# Building a minibinder around a methionine

Let's begin with a methionine. It sits on a helix of our target, the UPF0262 protein GbCGDNIH1_1393, offering a flexible, greasy side chain amid small alanines and acidic residues. Facing it is a helical minibinder of 73 residues. Every structure here, and every verdict on binding, is computed rather than measured.

The target: MSAKQDDTQPIQAASKRLLKVILEGEALTRLSPLQEMDRAQAVADLEAENVFSLERPLPGMTPVSEQGPYVLHLSIQEGRLIFDIRRQDDTFLTVLALALGPFRRLIKDYHLLVDSYVKAVQEAREARIQAIDMGRRGLHNEGAELMRHRLNGKISIDFETARRLFTLVCVLHQRI

The starting binder: MDELIREIEELIKKLAKIAKKKDPKDKKKMKAGLRFLAGKFEWAKEMLKKYNSESTYSFLEVILKQLKELEKQ

Folding the sequences together gives this model.
Amino acid sequence: MSAKQDDTQPIQAASKRLLKVILEGEALTRLSPLQEMDRAQAVADLEAENVFSLERPLPGMTPVSEQGPYVLHLSIQEGRLIFDIRRQDDTFLTVLALALGPFRRLIKDYHLLVDSYVKAVQEAREARIQAIDMGRRGLHNEGAELMRHRLNGKISIDFETARRLFTLVCVLHQRI
Amino acid sequence: MDELIREIEELIKKLAKIAKKKDPKDKKKMKAGLRFLAGKFEWAKEMLKKYNSESTYSFLEVILKQLKELEKQ
Repeated sequence: MSAKQDDTQPIQAASKRLLKVILEGEALTRLSPLQEMDRAQAVADLEAENVFSLERPLPGMTPVSEQGPYVLHLSIQEGRLIFDIRRQDDTFLTVLALALGPFRRLIKDYHLLVDSYVKAVQEAREARIQAIDMGRRGLHNEGAELMRHRLNGKISIDFETARRLFTLVCVLHQRI
Repeated sequence: MDELIREIEELIKKLAKIAKKKDPKDKKKMKAGLRFLAGKFEWAKEMLKKYNSESTYSFLEVILKQLKELEKQ
């Protein structure tokens, strides 16, 4: 049986990940079909494989390697991106808030590209679909870099995990 | 699981046949939508080979839902 490579990484690697990602927000009830697809795919990707851990132990707490794996509740509240980080049993561990402002241009571009992609698919413009898909890929890579930059010193996160979390931020954003 | 994948596969084949019978404009639209969803389906199948994840099943359910919506058009 040629199973996928096992997870024989050290105990610390097994604890340095998100076990589950829970999204919260009214925007989730109004997702377009493409946004719903982006959300479902990003959650599936994250829960299959990711790297996520606190960079420093909390005062008086056990080592970081013994605090995970984590359950993440992700939301946008009052212009801030909220990382409600919980233990495996969903009890509170810590909360991190990032200003949403630095992400706003990328989020706007996400929504514009979603609209363009839907139109290109409806018009069956293959070359345009491919070009927009490349643009979306570049946008999510740019969002991953911004996410990693903003989390530096707080949360250790790899590029692919950051990229998928950026996608979730885009679908959580309620346009005003 | 095998039943969800089989249902999606059969609906994709059904929609491909339906698309062949449509006027050129409607055929292009349905084939473009079908190509998009079939691509997502192939990705989901690759994920299942790598990981047995409950969220991948949820993703497949979204794909099936959207295929059914395409059928109504």

That methionine is the target's Met37, and the binder's second and third helices meet around it. Each variant is made from, and compared with, the best design so far, our working design.

## 1. Y51H

The binder's Tyr51, in a loop, rests against the target's Ala48 and Glu49 and hydrogen-bonds to the glutamate. Incorporating Y51H is predicted to boost affinity, so we carry it forward.

Histidine keeps only the Ala48 contact, while the binder's Lys40 settles closer against the target's Gln41. Losing a hydrogen bond hardly explains a gain, but perhaps the smaller ring lets the helices seat better.

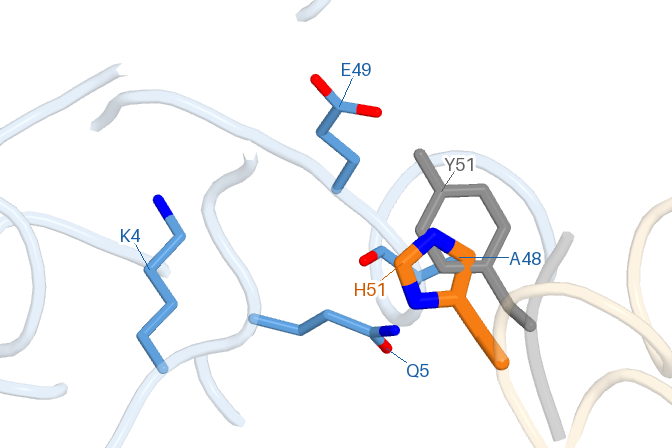
Y51H beside the target's Ala48 and Glu49, with the old side chain gray, the new one orange and target residues blue. These views use one predicted model apiece and draw its polar contacts as dashes; some don't hold up in repeat predictions, and the text doesn't count them.

## 2. L37E

The binder's Leu37, on helix 2, only grazes the target's Met37. It would seem that L37E leaves predicted affinity far lower.

The variant has no reliable docking position. So light a contact cannot explain that, though a charge may be unwelcome beside the methionine, or may unsettle the binder's own packing.

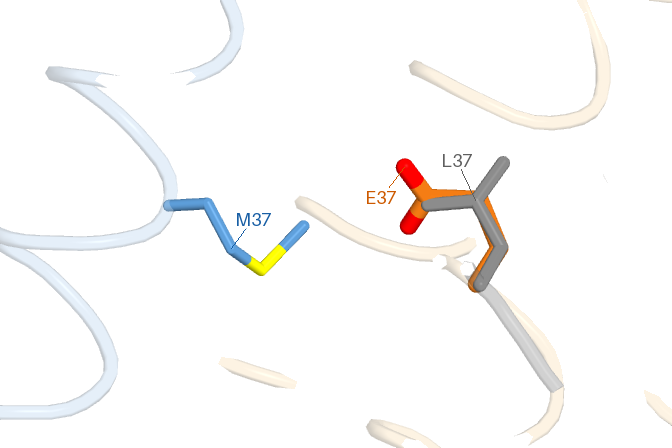
L37E, overlaid on the earlier pose, near the target's Met37.

## 3. F36S

Next door, the binder's Phe36 lies against the target's Leu34, Met37 and Tyr117. What F36S does, in the prediction, is sharply reduce binding.

Again no trustworthy complex emerges. The ring bridges two target helices across a hydrophobic patch, which a small, polar serine presumably cannot cover.

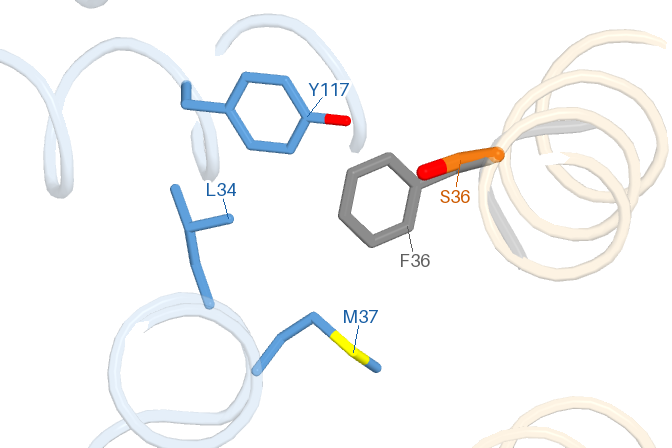
F36S, overlaid on the earlier pose, with the target's Leu34, Met37 and Tyr117.

## 4. K28R, R35K, K40R and F59Y

In the binder, Lys28 and Arg35 brush the target's Ala124 and Glu126, respectively. Lys40 touches Met37 and hydrogen-bonds to Gln41, and Phe59 covers Met37, Ala40, Gln41 and Ala44. Introducing these four swaps greatly decreases computed affinity.

Some new contacts look attractive: Lys35 forms a salt bridge with Glu126, and Tyr59 a hydrogen bond with Gln41. But Tyr59 loses Ala44, and Arg40 comes near the target's Arg136, a like charge. Either could cost us, and we cannot separate them.

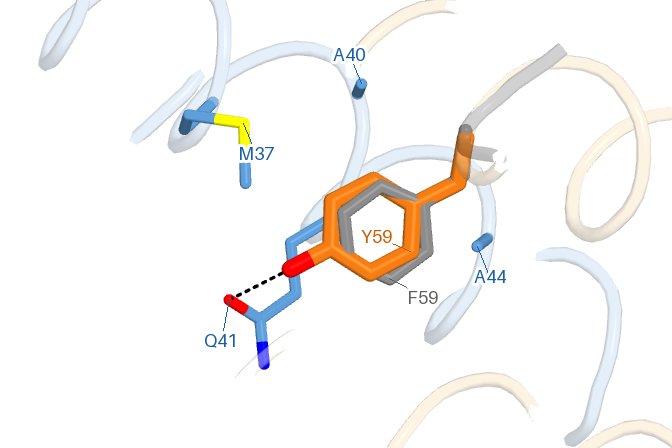
F59Y with the target's Met37, Ala40, Gln41 and Ala44.

## 5. V62W

On helix 3, the binder's Val62 nestles against the target's Glu36, Met37 and Ala40. Incorporating V62W is expected to reduce affinity severely.

The binder finds no convincing placement. Valine fits where the helices run close together, and tryptophan's double ring probably props them apart.

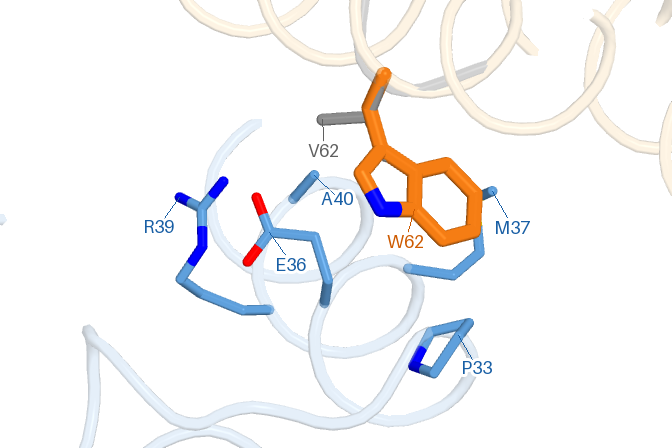
V62W, overlaid on the earlier pose, with the target's Glu36, Met37 and Ala40.

## 6. F36L

We return to the binder's Phe36 and its target partners Leu34, Met37 and Tyr117. It would seem that F36L leaves modelled affinity much lower.

Leucine reaches only Tyr117. Together with the serine result, this suggests that being hydrophobic is not enough, and the patch needs the breadth of a ring.

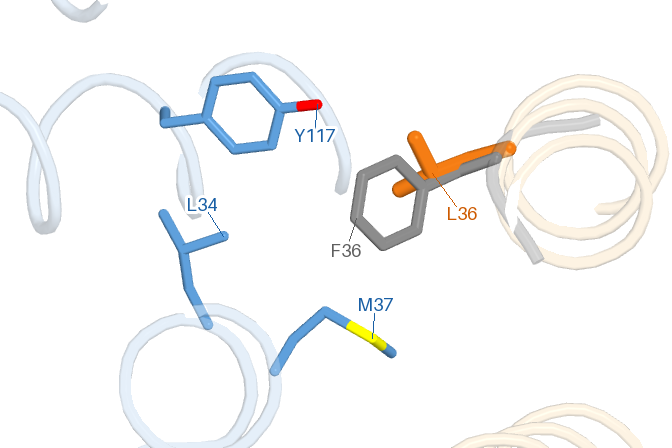
F36L with the target's Leu34, Met37 and Tyr117.

## 7. W43H

The binder's Trp43, on helix 2, leans on the target's Gln41 and Asp45 and hydrogen-bonds to the aspartate. What W43H does is strongly boost predicted binding, and it joins the working design.

Histidine still touches both residues and now hydrogen-bonds to both. Tryptophan has one ring nitrogen, whereas histidine has two and can donate and accept, which likely suits this polar spot.

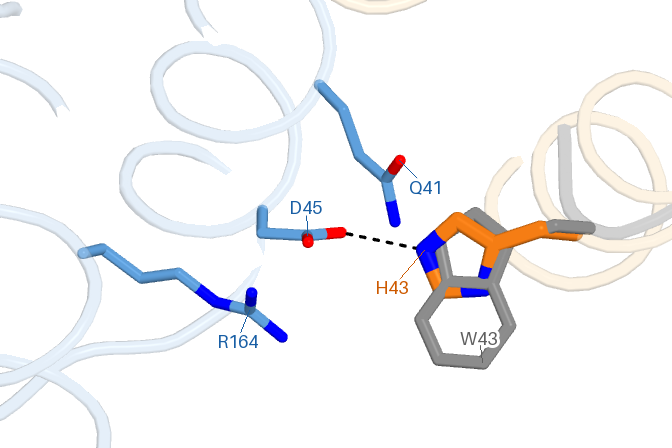
W43H with the target's Gln41 and Asp45.

## 8. K40W

The binder's Lys40 runs along the target's Met37 and hydrogen-bonds to Gln41. Introducing K40W decreases predicted affinity by a wide margin.

Tryptophan keeps those contacts and adds the target's Leu34, but the binder's Phe36 loses Met37. The newcomer seems to crowd a more valuable neighbor.

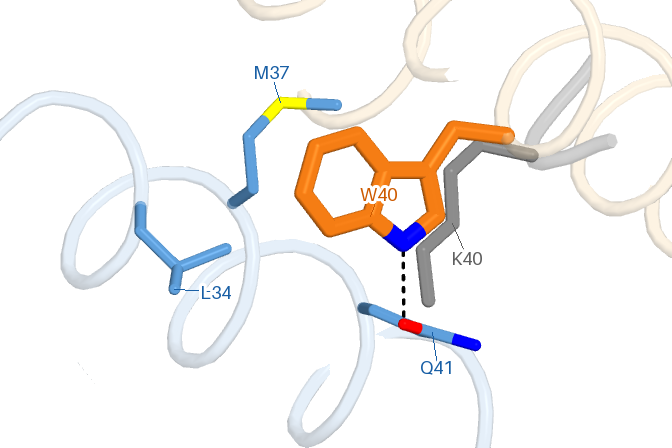
K40W with the target's Leu34, Met37 and Gln41.

## 9. K29L, R35M, K40R and F59I

The binder's Lys29 touches the target's Gln122, Arg35 pairs with Glu126, and Lys40 and Phe59 both contact Met37 and Gln41. Incorporating this set is predicted to reduce affinity heavily.

There is no dependable pose to inspect. Losing the broad ring at position 59 is a plausible cause, but three other swaps come with it.

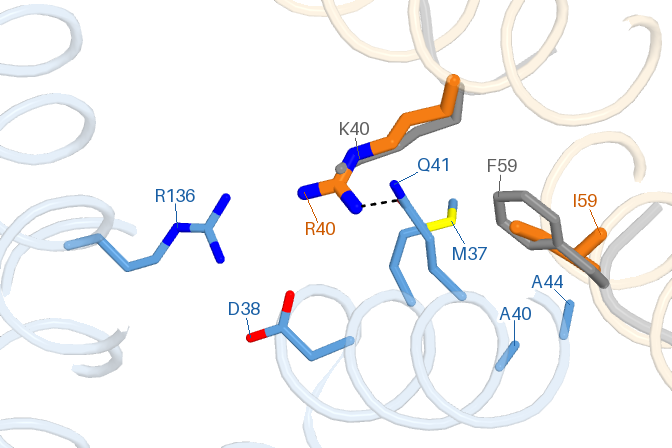
K40R and F59I with the target's Met37, Ala40, Gln41 and Ala44.

## 10. K29R, A32L, M47L and Y57R

The binder's Lys29 meets the target's Gln122, Ala32 grazes Ile129, and Met47 lies on Ala44 and Asp45. Tyr57 has no lasting target contact. It would seem that these swaps leave computed affinity higher, and all four carry forward.

Arg29 and Leu47 keep their predecessors' partners, and Arg57 stays clear of the target. Leu32 now presses against Ala124 and Glu126. Elsewhere, the binder's Lys28 gains a hydrogen bond to the backbone of Ala124, and Lys50 a salt bridge with Glu49. Both ends of helix 2 appear better seated, though no single swap can take the credit.

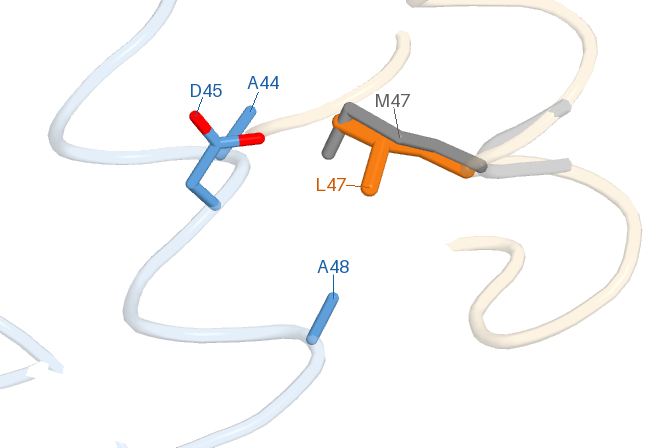
M47L with the target's Ala44, Asp45 and Ala48.

## 11. R35K

The binder's Arg35 makes a salt bridge with the target's Glu126. What R35K does, basically, is leave predicted binding as it was, so arginine stays.

Lysine makes only glancing contact with the glutamate. The close pairing seems to add little, at least while a positive charge remains nearby.

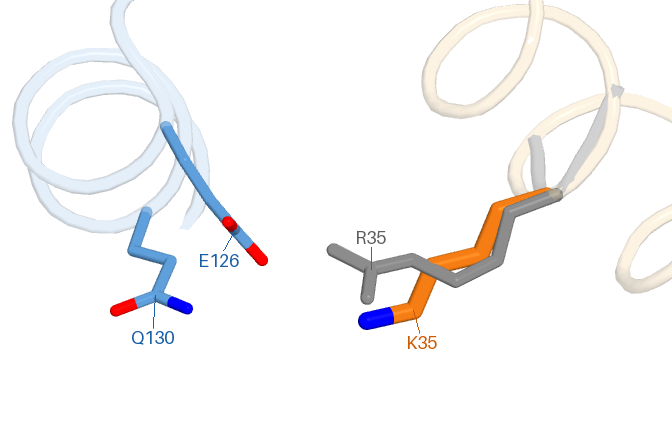
R35K with the target's Glu126 and Gln130.

## 12. T56V

The binder's Thr56, on helix 3, skims the target's Ala44. Introducing T56V leaves modelled affinity about unchanged, and we keep threonine.

Valine skims Ala44 too. The two are similar in shape, and the hydroxyl evidently matters little here.

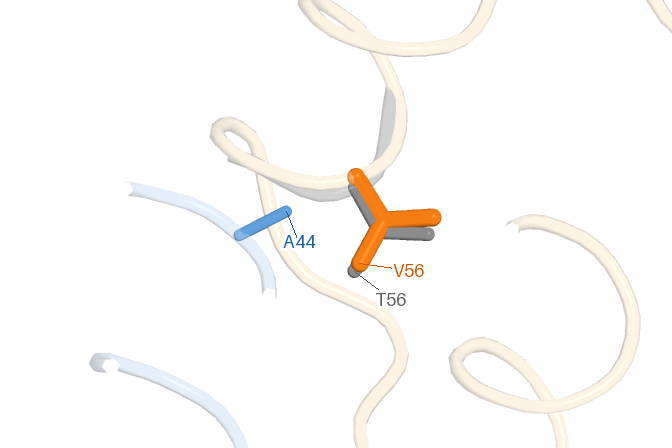
T56V near the target's Ala44.

## 13. K25L

At the start of helix 2, the binder's Lys25 rests on the target's Glu123. Incorporating K25L is not expected to alter affinity much, so lysine remains.

Leucine lightly touches the target's Gln122, Glu123 and Ala124. The binder's Arg29 gains a hydrogen bond to the backbone of Gln122, and Leu32 reaches Ile129. These small adjustments at the rim apparently amount to little.

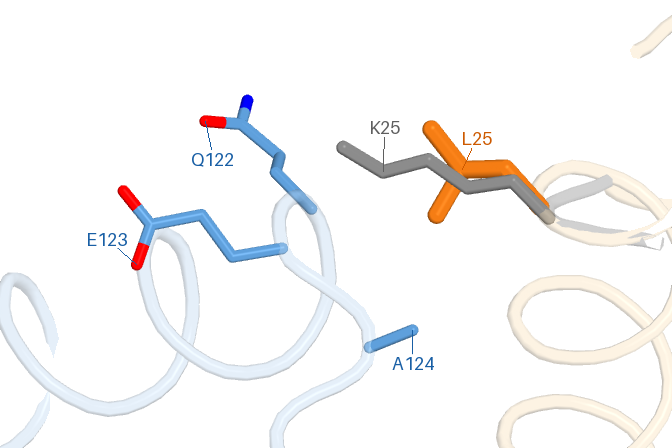
K25L with the target's Gln122, Glu123 and Ala124.

## 14. L32P, L47F, K50I and K65P

The binder's Leu32 contacts the target's Ala124 and Glu126, and Leu47 contacts Ala44 and Asp45. Lys50 and Lys65 form salt bridges with Glu49 and Glu36, respectively. It would seem that this combination leaves predicted affinity far lower.

No credible binding arrangement appears. Proline breaks a helix's backbone hydrogen bonding, and each contacting helix receives one. That is the likeliest explanation, although the other swaps may contribute.

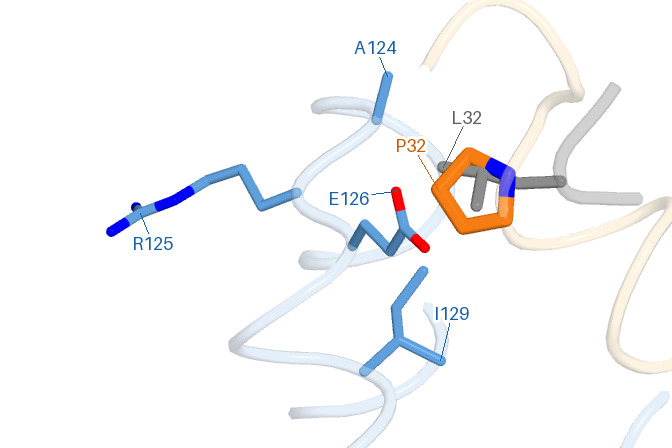
L32P with the target's Ala124, Glu126 and Ile129.

## 15. K65L

Now we take just the binder's Lys65, paired with the target's Glu36. What K65L does is leave computed binding roughly as it was, and the working design stands.

Leucine makes no lasting contact, so the salt bridge looks dispensable. Exposed ion pairs often contribute little, because water accommodates both charges well.

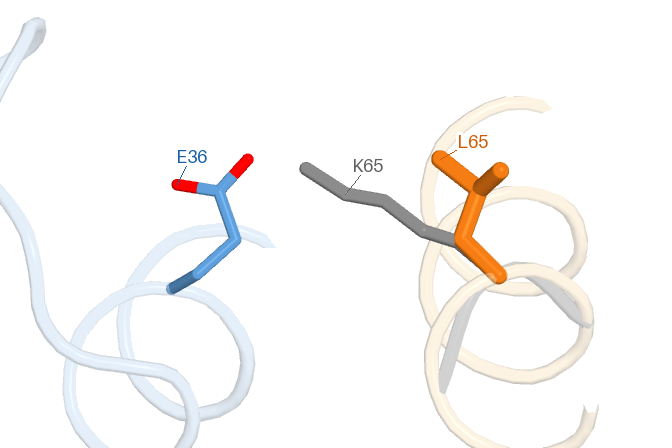
K65L near the target's Glu36.

## 16. H43L, L47E, F59Q and V62Q

The binder's His43 hydrogen-bonds to the target's Gln41 and Asp45, Leu47 lies on Ala44 and Asp45, and Phe59 and Val62 share Met37 and Ala40. Introducing these swaps drastically decreases expected affinity.

The complex is too uncertain to read, but the chemistry looks mismatched throughout. Leucine cannot make histidine's hydrogen bonds, glutamate would face an aspartate, and polar glutamines would cover hydrophobic surface. We cannot say which matters most.

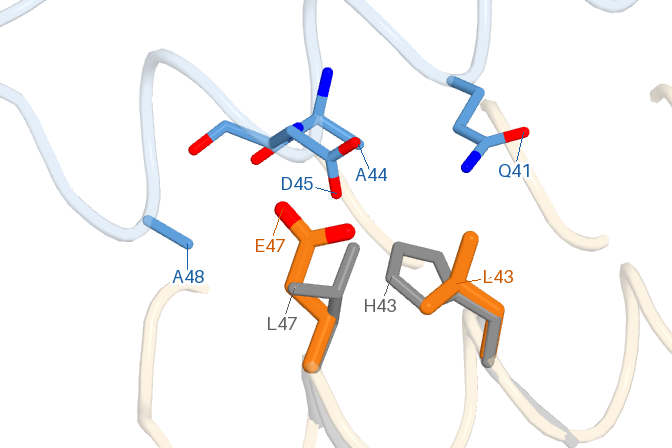
H43L and L47E, overlaid on the earlier pose, with the target's Gln41, Ala44 and Asp45.

## 17. K25N, K40R, F59V and V62G

The binder's Lys25 touches the target's Glu123, while Lys40, Phe59 and Val62 surround Met37. Incorporating these four is predicted to reduce affinity steeply.

Arg40 gains a salt bridge with the target's Asp38 and a hydrogen bond to the backbone of Met37. However, Asn25 and Gly62 lose contact, Val59 keeps only Ala40 and Gln41, and the binder's Ile63 and Lys65 come away too. Helix 3's loosened grip probably outweighs the additions.

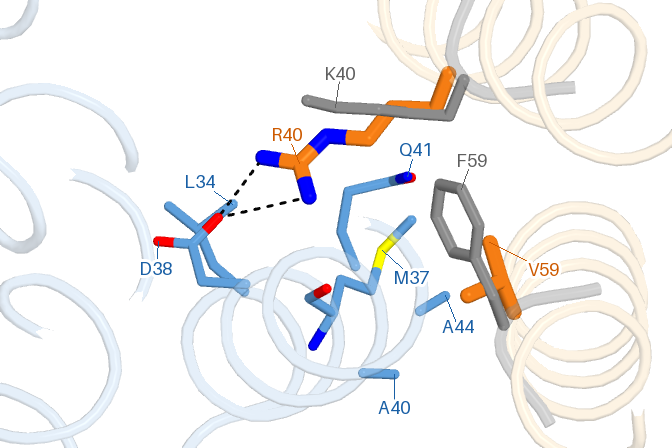
K40R and F59V with the target's Met37, Asp38, Ala40 and Gln41.

## 18. K40A

Once more, the binder's Lys40 lies along the target's Met37 and hydrogen-bonds to Gln41. It would seem that K40A leaves predicted affinity about where it was, so we keep lysine.

Alanine scarcely reaches Met37. The binder's Phe36 also loses Tyr117, and His43 its hydrogen bond to Gln41, at no evident cost, so that bond may not be the whole explanation for histidine's advantage. Position 40 seems to tolerate trimming far better than tryptophan's bulk.

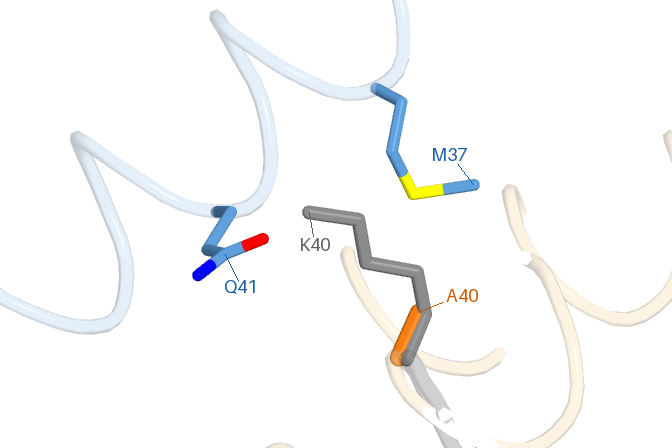
K40A with the target's Met37 and Gln41.

## What this target wants

The best design overall is variant 10, carrying K29R, A32L, W43H, M47L, Y51H and Y57R. It has a confidently modelled interface and is predicted to bind far better than the starting design.

Its sequence: MDELIREIEELIKKLAKIAKKKDPKDKKRMKLGLRFLAGKFEHAKELLKKHNSESTRSFLEVILKQLKELEKQ

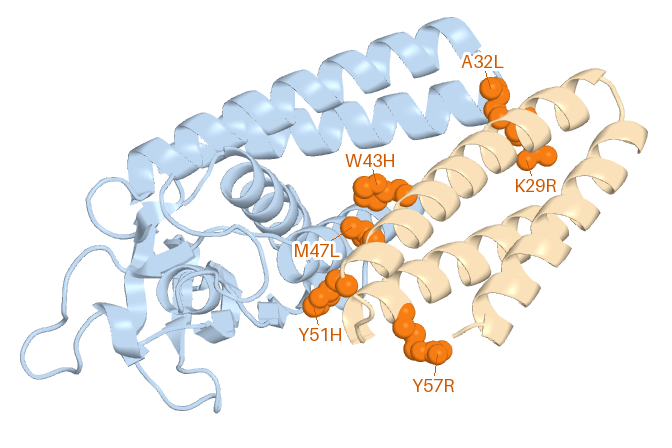
The final complex, with the target pale blue, the binder pale orange and side chains that differ from the start as orange spheres.

The predictions favor a snug hydrophobic collar around the target's Met37. That means phenylalanine at binder position 36, a compact valine at 62 and leucine rather than glutamate at 37. Phe59 and Ile63 complete the collar, though neither is changed alone.

Farther along, they favor histidine at binder position 43, facing the target's Gln41 and Asp45, and histidine at 51, beside Ala48. The leucines at 32 and 47 and the arginines at 29 and 57 are supported only as a group. Binder positions 25, 35, 56 and 65 each tolerate the single swap tried there.

What the predictions discourage is shrinking the binder's Phe36, forcing tryptophan into position 40 or 62 and, less certainly, putting prolines in the helices or stripping hydrophobic side chains from helix 3. Extra polar contacts do not appear to make up for a poor fit around the methionine.